The target is a YodC family protein from Gammaproteobacteria, or possibly one domain of it. Its binding site is a surface of β-strands and adjoining loops, and the binder is a 94-residue miniprotein.

Target sequence: MSVKFKDGTVVKLKSGGPDMTVNSYSSAYDLYLCRWFVSGEIKDEPFKEAELEEVSRKEVSLSVNQSLADY

Starting binder: SNYYYIPEEIIKEMKELEKIIKEKLKNYEAAISIRYKDGYFIIGFADKKNNLQGFVEAKSKYPQIFEFYNEGEVLRFKNFKELKKAFLKWIKEQ

This is the structural model for those sequences.
């Protein structure tokens, strides 16, 4: 079980980069295996919790609501 | 060899699912990855327009597990039939 990010959570590097899906957490190494799809390839890389932040799908919706309110 | 065995029936079933993805999700890109060393068959798919991605996995380790990763969640199944049923339901909702 993931400690901070459960399996399936969408994350990205705090420094920038593509959206990734948490596949698993290794308590032995304190690393999250992250997976993403780019240009026909499936990529896997482990990252530490401190490198990651969760991606909210509603972030775009909040921006749109402020900009496109029907008033 | 250090490679895990992936049953041929699992390979066949997962390739069938990839065909369904490519046929039914025309705005998605899809590809497979067979991780023989780890005993995984992975299908990745992505909708570049909406920056969405998902994965379907068959893990051949004991116990054998089928997983569907999509939109921040994971569903886990004990057999391919249940995975396929759930995935086809999701496709219909797209």
């Amino acid at each position: 079980m993931s400690v901070k990010f459960k399996d399936g959570t969408v994350v990205k590097l705090k420094s920038g980069g593509p959206d990734m899906t948490v596949n698993s957490y290794s308590s032995a190494y304190d690393l999250y295996l992250c997976r993403w799809f780019v240009s026909g390839e499936i990529k896997d890389e482990p990252f530490k919790e401190a490198e990651l932040e969760e991606v909210s799908r509603k972030e775009v919706s909040l921006s749109v609501n402020q900009s496109l309110a029907d008033y | 060899s250090n490679y895990y065995y992936i049953p041929e029936e699992i390979i066949k079933e997962m390739k069938e699912l990839e065909k369904i993805i490519k046929e039914k999700l025309k705005n998605y890109e899809a590809a497979i990855s067979i991780r023989y060393k780890d005993g995984y068959f992975i299908i990745g798919f992505a909708d570049k327009k909406n920056n969405l991605q998902g994965f379907v996995e068959a893990k051949s380790k004991y116990p054998q597990i089928f997983e569907f990763y999509n939109e921040g969640e994971v569903l886990r199944f004990k057999n391919f039939k249940e995975l396929k049923k759930a995935f086809l339901k999701w496709i219909k909702e797209q």

All structures and binding outcomes here are computer predictions, not measurements.

Target residues are labelled as such, and all others belong to the binder. At the start, F55 lies against target T21, R35, W36, F37 and I42, with Q53 and E57 making polar contacts on either side. Each step mutates the baseline, the best design so far.

Step 1 combines A31Y and V74S. A31 rests against target F37, and V74 against target D7. The mutant's predicted binding is greatly diminished, and it has no reliable docked structure. Tyrosine may crowd target F37, or serine may pack too poorly to replace valine.

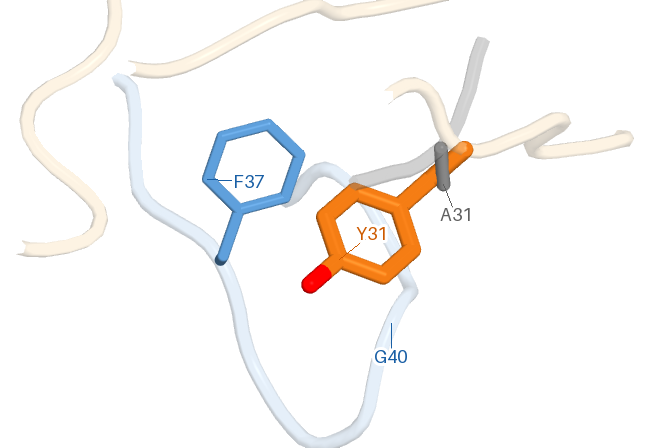
A31Y beside target F37 and G40, with the old side chain gray, the new one orange and target residues blue. The close-ups each come from a single predicted structure, whose polar contacts are dashed; the text follows the consensus of the predictions, so the two can differ.

Step 2 makes I32Y, A46S and Y69E. I32 grazes target I42, and A46 meets target F37. Y69 lies over target G8 and T21 and hydrogen-bonds to target N23. With these mutations, affinity is expected to fall sharply. No dependable complex emerges, and loss of the ring at position 69 is one plausible cause.

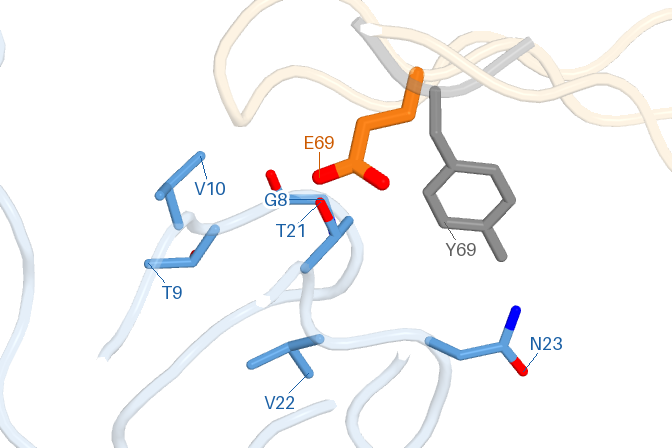
Y69E superimposed on the baseline pose, near target G8, T21 and N23.

Step 3 makes V74A alone, trimming the side chain that touches target D7. The predicted outcome is a strongly destabilized complex, with no well-defined binding mode. Only two methyl groups are removed, so valine's packing, or its preference for β-strands, appears important.

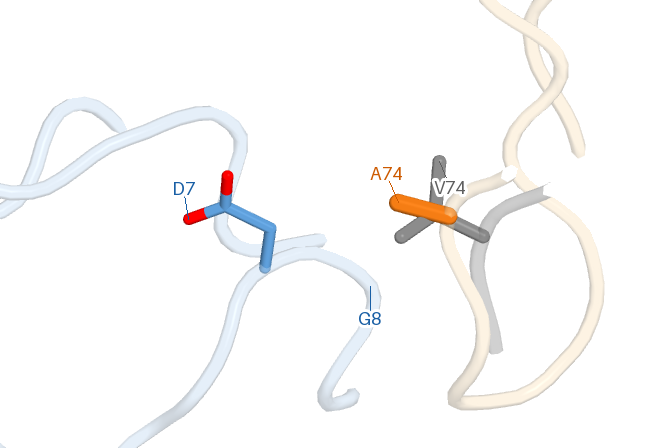
V74A beside target D7 and G8.

Step 4 introduces A46K, E73K and F87V. A46 contacts target F37, E73 only brushes target G8, and F87, in the second helix, has no lasting target contact. Predicted binding strength is higher than for the baseline, and all three mutations are kept. K46 lies against target F37, and the backbone of K73 hydrogen-bonds to that of target G8. Lysine's long aliphatic stem can cover an aromatic ring, and a positive charge at position 73 may suit nearby target D7, but the contributions cannot be separated.

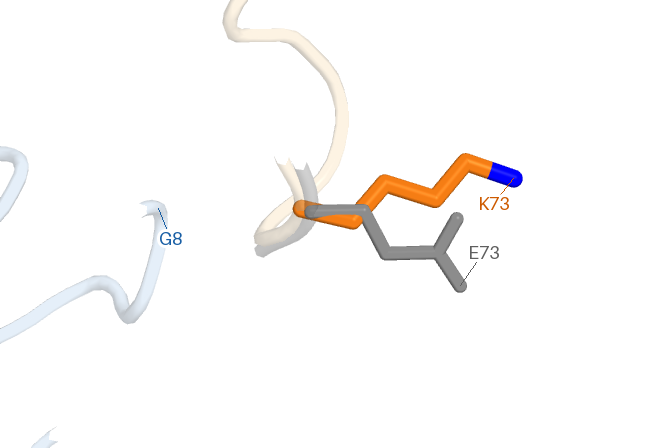
E73K beside target G8.

Step 5 makes R35N, K46D and Y69D. R35 forms a salt bridge with target D44 while lying close to target R35. K46 covers target F37, and Y69 spans target G8, T21 and N23. If tested, the variant is predicted to come out far behind the baseline. Its placement is uncertain, perhaps because short polar side chains replace neither the salt bridge nor the packing.

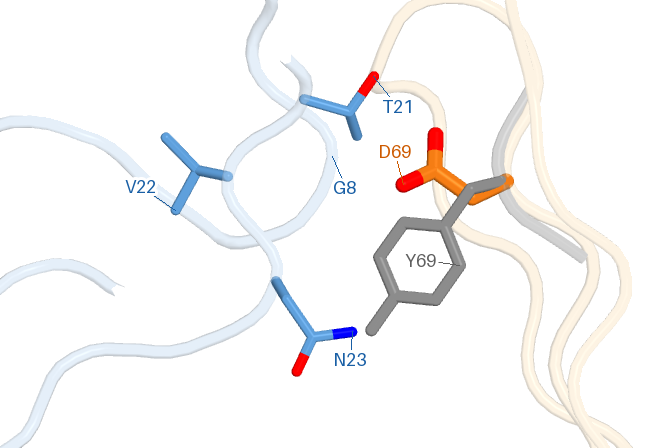
Y69D superimposed on the baseline pose, near target G8, T21 and N23.

Step 6 pairs Y40R with E57F. Y40 grazes target R35, while E57 forms a salt bridge with it and hydrogen-bonds to target N23. The mutant's computed binding is much diminished, and no credible pose remains. Removing an acid and adding a base beside a target arginine probably turns attraction into repulsion.

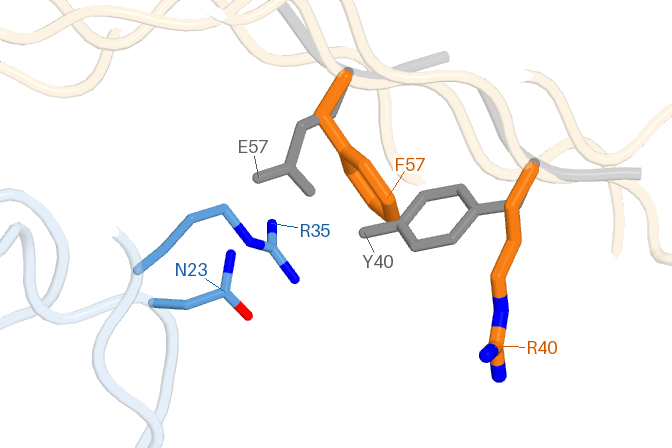
E57F and Y40R superimposed on the baseline pose, near target N23 and R35.

Step 7 makes I65L, at a fourth-strand position without persistent target contact. Affinity is expected to stay about the same, so the baseline stands. Leucine also makes no lasting contact. Elsewhere, A31 loses its contact with target G40, apparently at little cost.

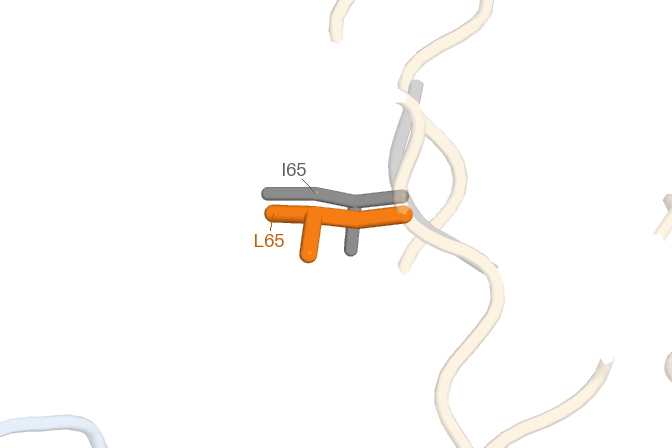
I65L, with no target residue near enough to draw.

Step 8 combines I43R and F55I. I43 skims target I42, whereas F55 sits in the middle of the site. The modelled outcome is a severely destabilized complex with no settled geometry. Isoleucine may fail to cover the surface that the ring does, although arginine could also disturb the binder's second strand.

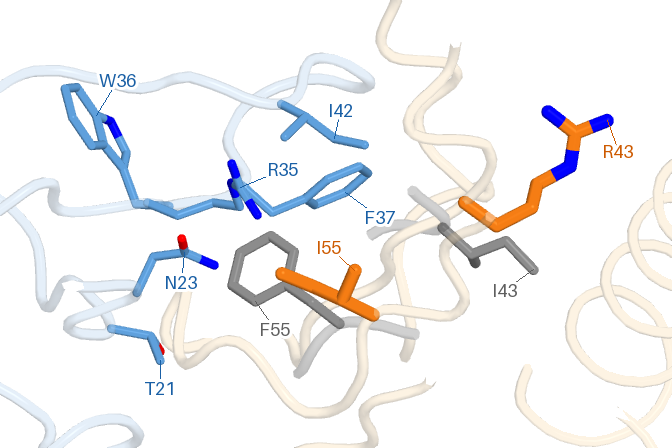
F55I and I43R superimposed on the baseline pose, near target T21, R35, W36, F37 and I42.

Step 9 makes F45W and Q53L. F45 lightly touches target F37. Q53 hydrogen-bonds to the backbone of target D19 and F37 and leans on target W36. Predicted binding strength is far lower than for the baseline, and the binder cannot be placed reliably. Leucine cannot make glutamine's side-chain hydrogen bonds, a likely cost, and tryptophan's bulk may add to it.

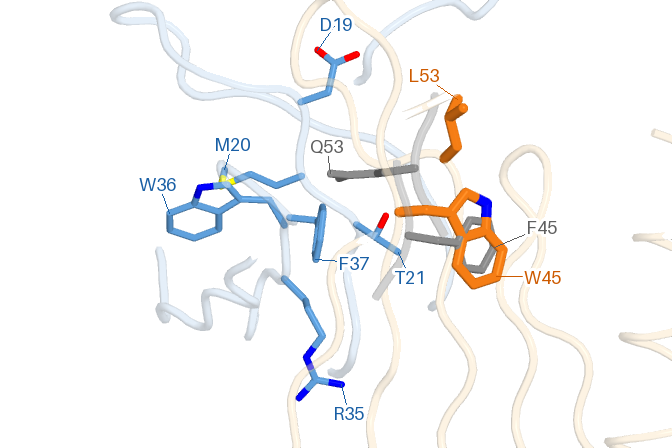
Q53L and F45W superimposed on the baseline pose, near target D19, W36 and F37.

Step 10 introduces A30Y, Y69Q and K73Y. A30 brushes target F37, Y69 covers target G8, T21 and N23, and K73 shares a backbone hydrogen bond with target G8. In a test, this variant is expected to trail the baseline widely. Y30 only grazes target F37 and G40. Q69 hydrogen-bonds to target V22 and N23 but no longer covers target G8, and Y73 lacks the backbone bond. A31 and E67 gain contacts, while F55 parts from target T21 and E57 from target N23. The new interactions seem not to repay those lost.

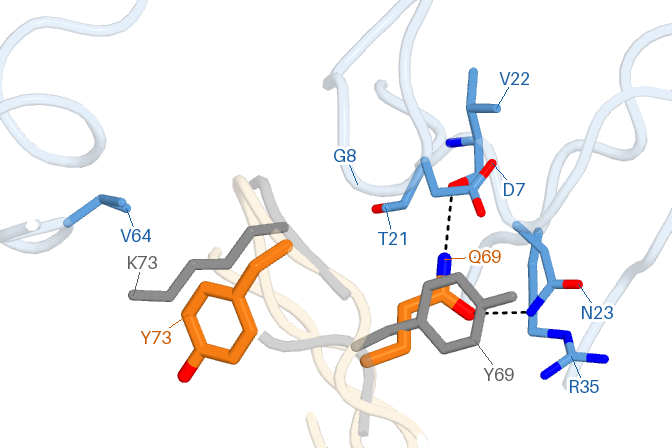
Y69Q and K73Y near target G8, T21, V22 and N23, with the baseline superimposed on the new pose.

Step 11 makes K46M, Q53H and K73L. K46 meets target F37, Q53 bonds to the backbone of target D19 and F37, and K73 to that of target G8. The mutant's predicted binding is sharply diminished, with no trustworthy pose. Among several possible causes, histidine may not reproduce glutamine's reach and bonding geometry.

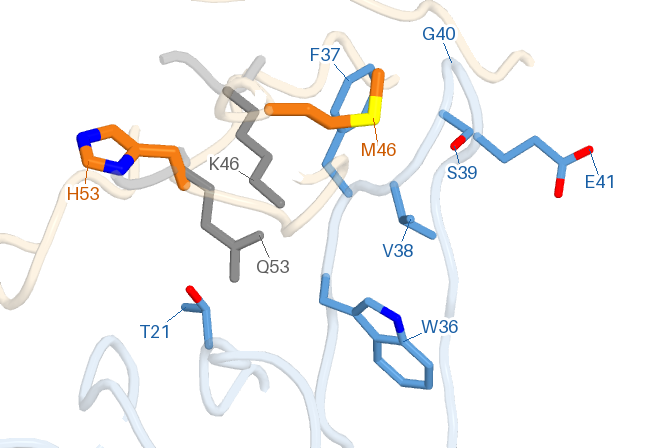
Q53H and K46M superimposed on the baseline pose, near target W36 and F37.

Step 12 makes F55H alone, changing the ring that contacts target T21, R35, W36, F37 and I42. Affinity is expected to drop steeply, and no clear binding mode survives. Histidine is aromatic but smaller and more polar, which suggests that this position needs a broad hydrophobic face.

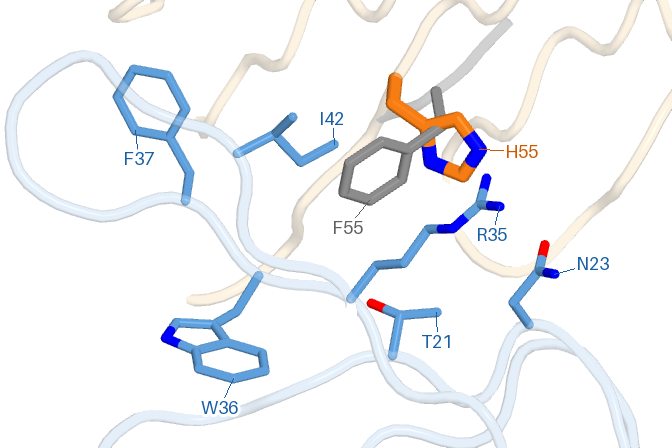
F55H among target T21, R35, W36, F37 and I42.

Step 13 makes L52S, where the third strand just reaches target R57. The predicted outcome is a stabilized complex, and S52 joins the baseline. Serine has no lasting target contact, but K46 gains a hydrogen bond to the backbone of target F37. The benefit may therefore be indirect, through a small adjustment in how the binder sits.

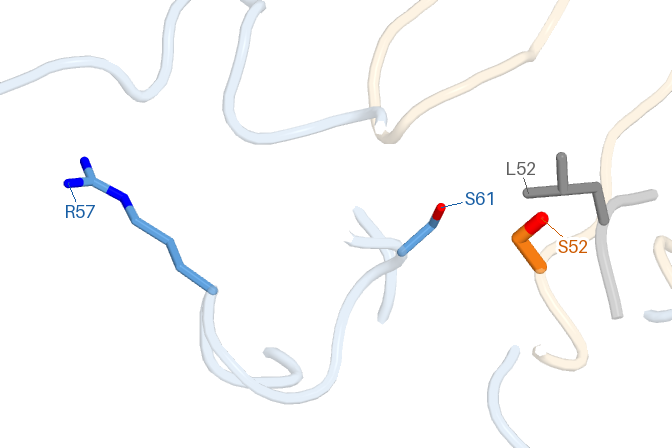
L52S near target R57 and S61.

Step 14 combines E29Y, A31Q and G44I. E29 and A31 lie against target F37, A31 also meets target G40, and G44 skims target F37 and I42. Computed binding strength is far below the baseline's, with no convincing docked arrangement. All three residues grow, probably leaving too little room for target F37.

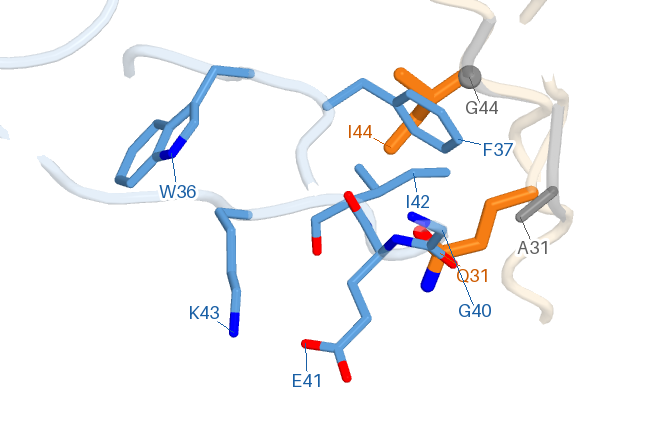
A31Q and G44I superimposed on the baseline pose, near target F37, G40 and I42.

Step 15 makes I32L, E71K and V74T. I32 grazes target I42, E71 occupies a loop without regular target contact, and V74 touches target D7. If tested, the variant is predicted to fall far behind the baseline. Its pose is unresolved. Threonine keeps valine's shape but adds polarity, which may matter, though the other mutations could be responsible.

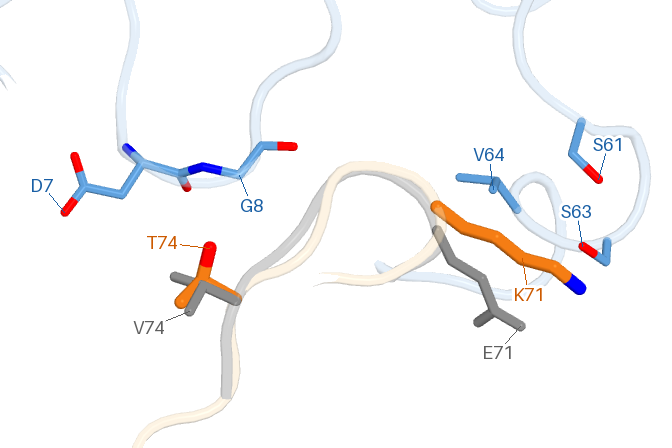
V74T and E71K superimposed on the baseline pose, near target D7, G8 and S63.

Step 16 pairs A30Y with V74L. A30 scarcely reaches target F37, and V74 rests on target D7. The mutant's modelled binding is greatly diminished, with no reliable pose. Since Y30 allows a pose in step 10, suspicion falls on leucine, which lacks valine's β-branched shape.

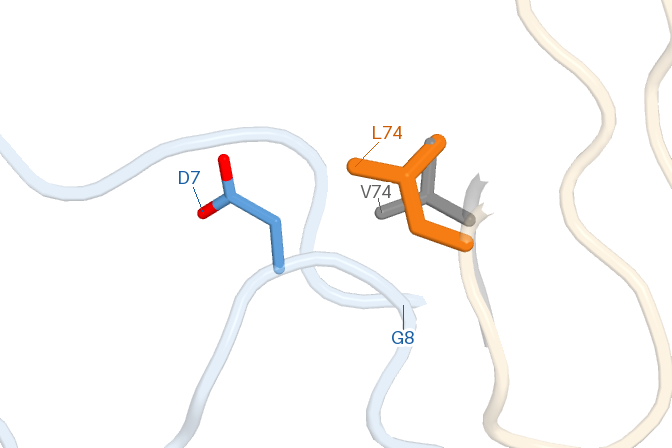
V74L beside target D7 and G8.

Step 17 makes F55A and E71F, altering the central ring against target W36 and F37 and a loop residue with no stable partner. With this pair, affinity is expected to decrease greatly. No definite complex forms in the prediction. Alanine probably leaves a gap, consistent with the sensitivity of position 55 in step 12.

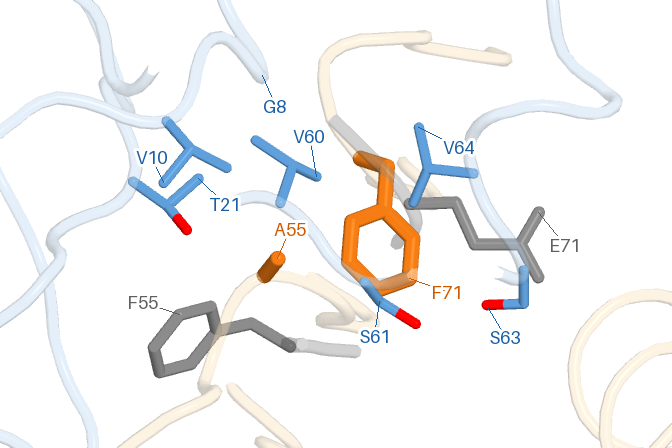
F55A and E71F superimposed on the baseline pose, near target G8, V10, T21 and V64.

Step 18 makes E71D, shortening that same loop residue, which has no regular target contact. The predicted outcome leaves the complex about as stable as before, and the baseline keeps E71. Aspartate only brushes target E59, so preserving the charge at this peripheral position seems to change little.

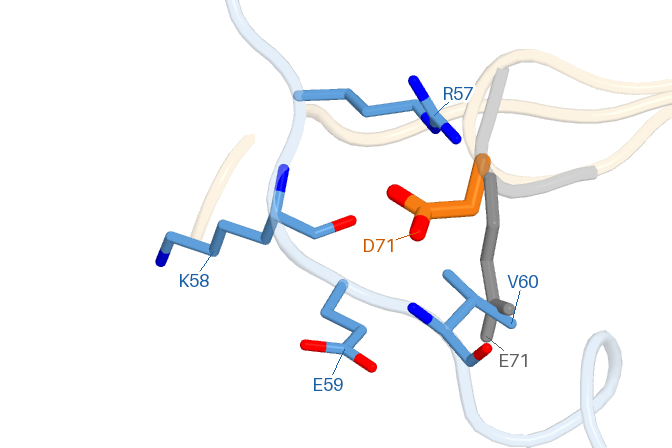
E71D near target R57, K58, E59 and V60, with the baseline superimposed on the new pose.

Step 19 combines Y40E and Q64I. Y40 lightly touches target N23 and R35, and Q64 lies in a loop without lasting target contact. Predicted binding strength is higher than for the baseline, and both mutations are kept. E40 forms a salt bridge with target R35, while I64 gains no partner. S33 now meets target I42, binder R35 bonds to that residue's backbone, and K59 replaces Y69 in bonding to the side chain of target N23. The added salt bridge is an attractive explanation, although Y40E is not tried alone.

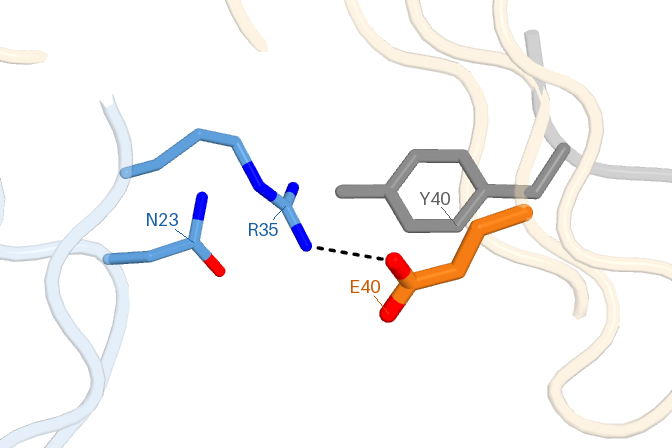
Y40E beside target N23 and R35.

The best design carries Y40E, A46K, L52S, Q64I, E73K and F87V, and is predicted to bind far better than the start.

Final binder: SNYYYIPEEIIKEMKELEKIIKEKLKNYEAAISIRYKDGEFIIGFKDKKNNSQGFVEAKSKYPIIFEFYNEGKVLRFKNFKELKKAVLKWIKEQ

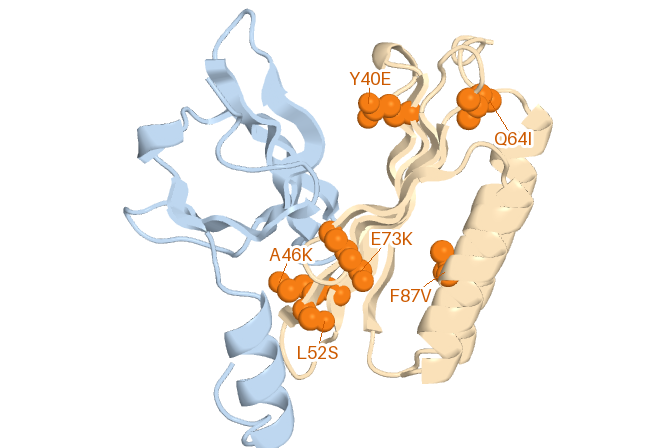
The final complex, with the target pale blue, the binder pale orange and side chains that differ from the start as orange spheres.

For this target, the predictions favor a hydrophobic centre with a well-matched polar rim. Phenylalanine at position 55 and valine at 74 have the clearest support, since single substitutions at either are very costly. Serine is preferred to leucine at 52, apparently indirectly.

The other preferences are inferred from contacts and combined mutations. Target F37 seems to suit small residues at 31 and 44 and a long lysine at 46. Q53 and the backbone of K73 hydrogen-bond to the target's main chain, and Y69 provides a ring over target G8, T21 and N23. Acids at 40 and 57 complement target R35, while arginines at 35 and 76 pair with target D44 and D7, respectively. The predictions disfavor shrinking the rings at 55 and 69 or making them more polar, reshaping position 74, crowding target F37, giving up bonds to the target backbone, and stripping negative charge from around target R35.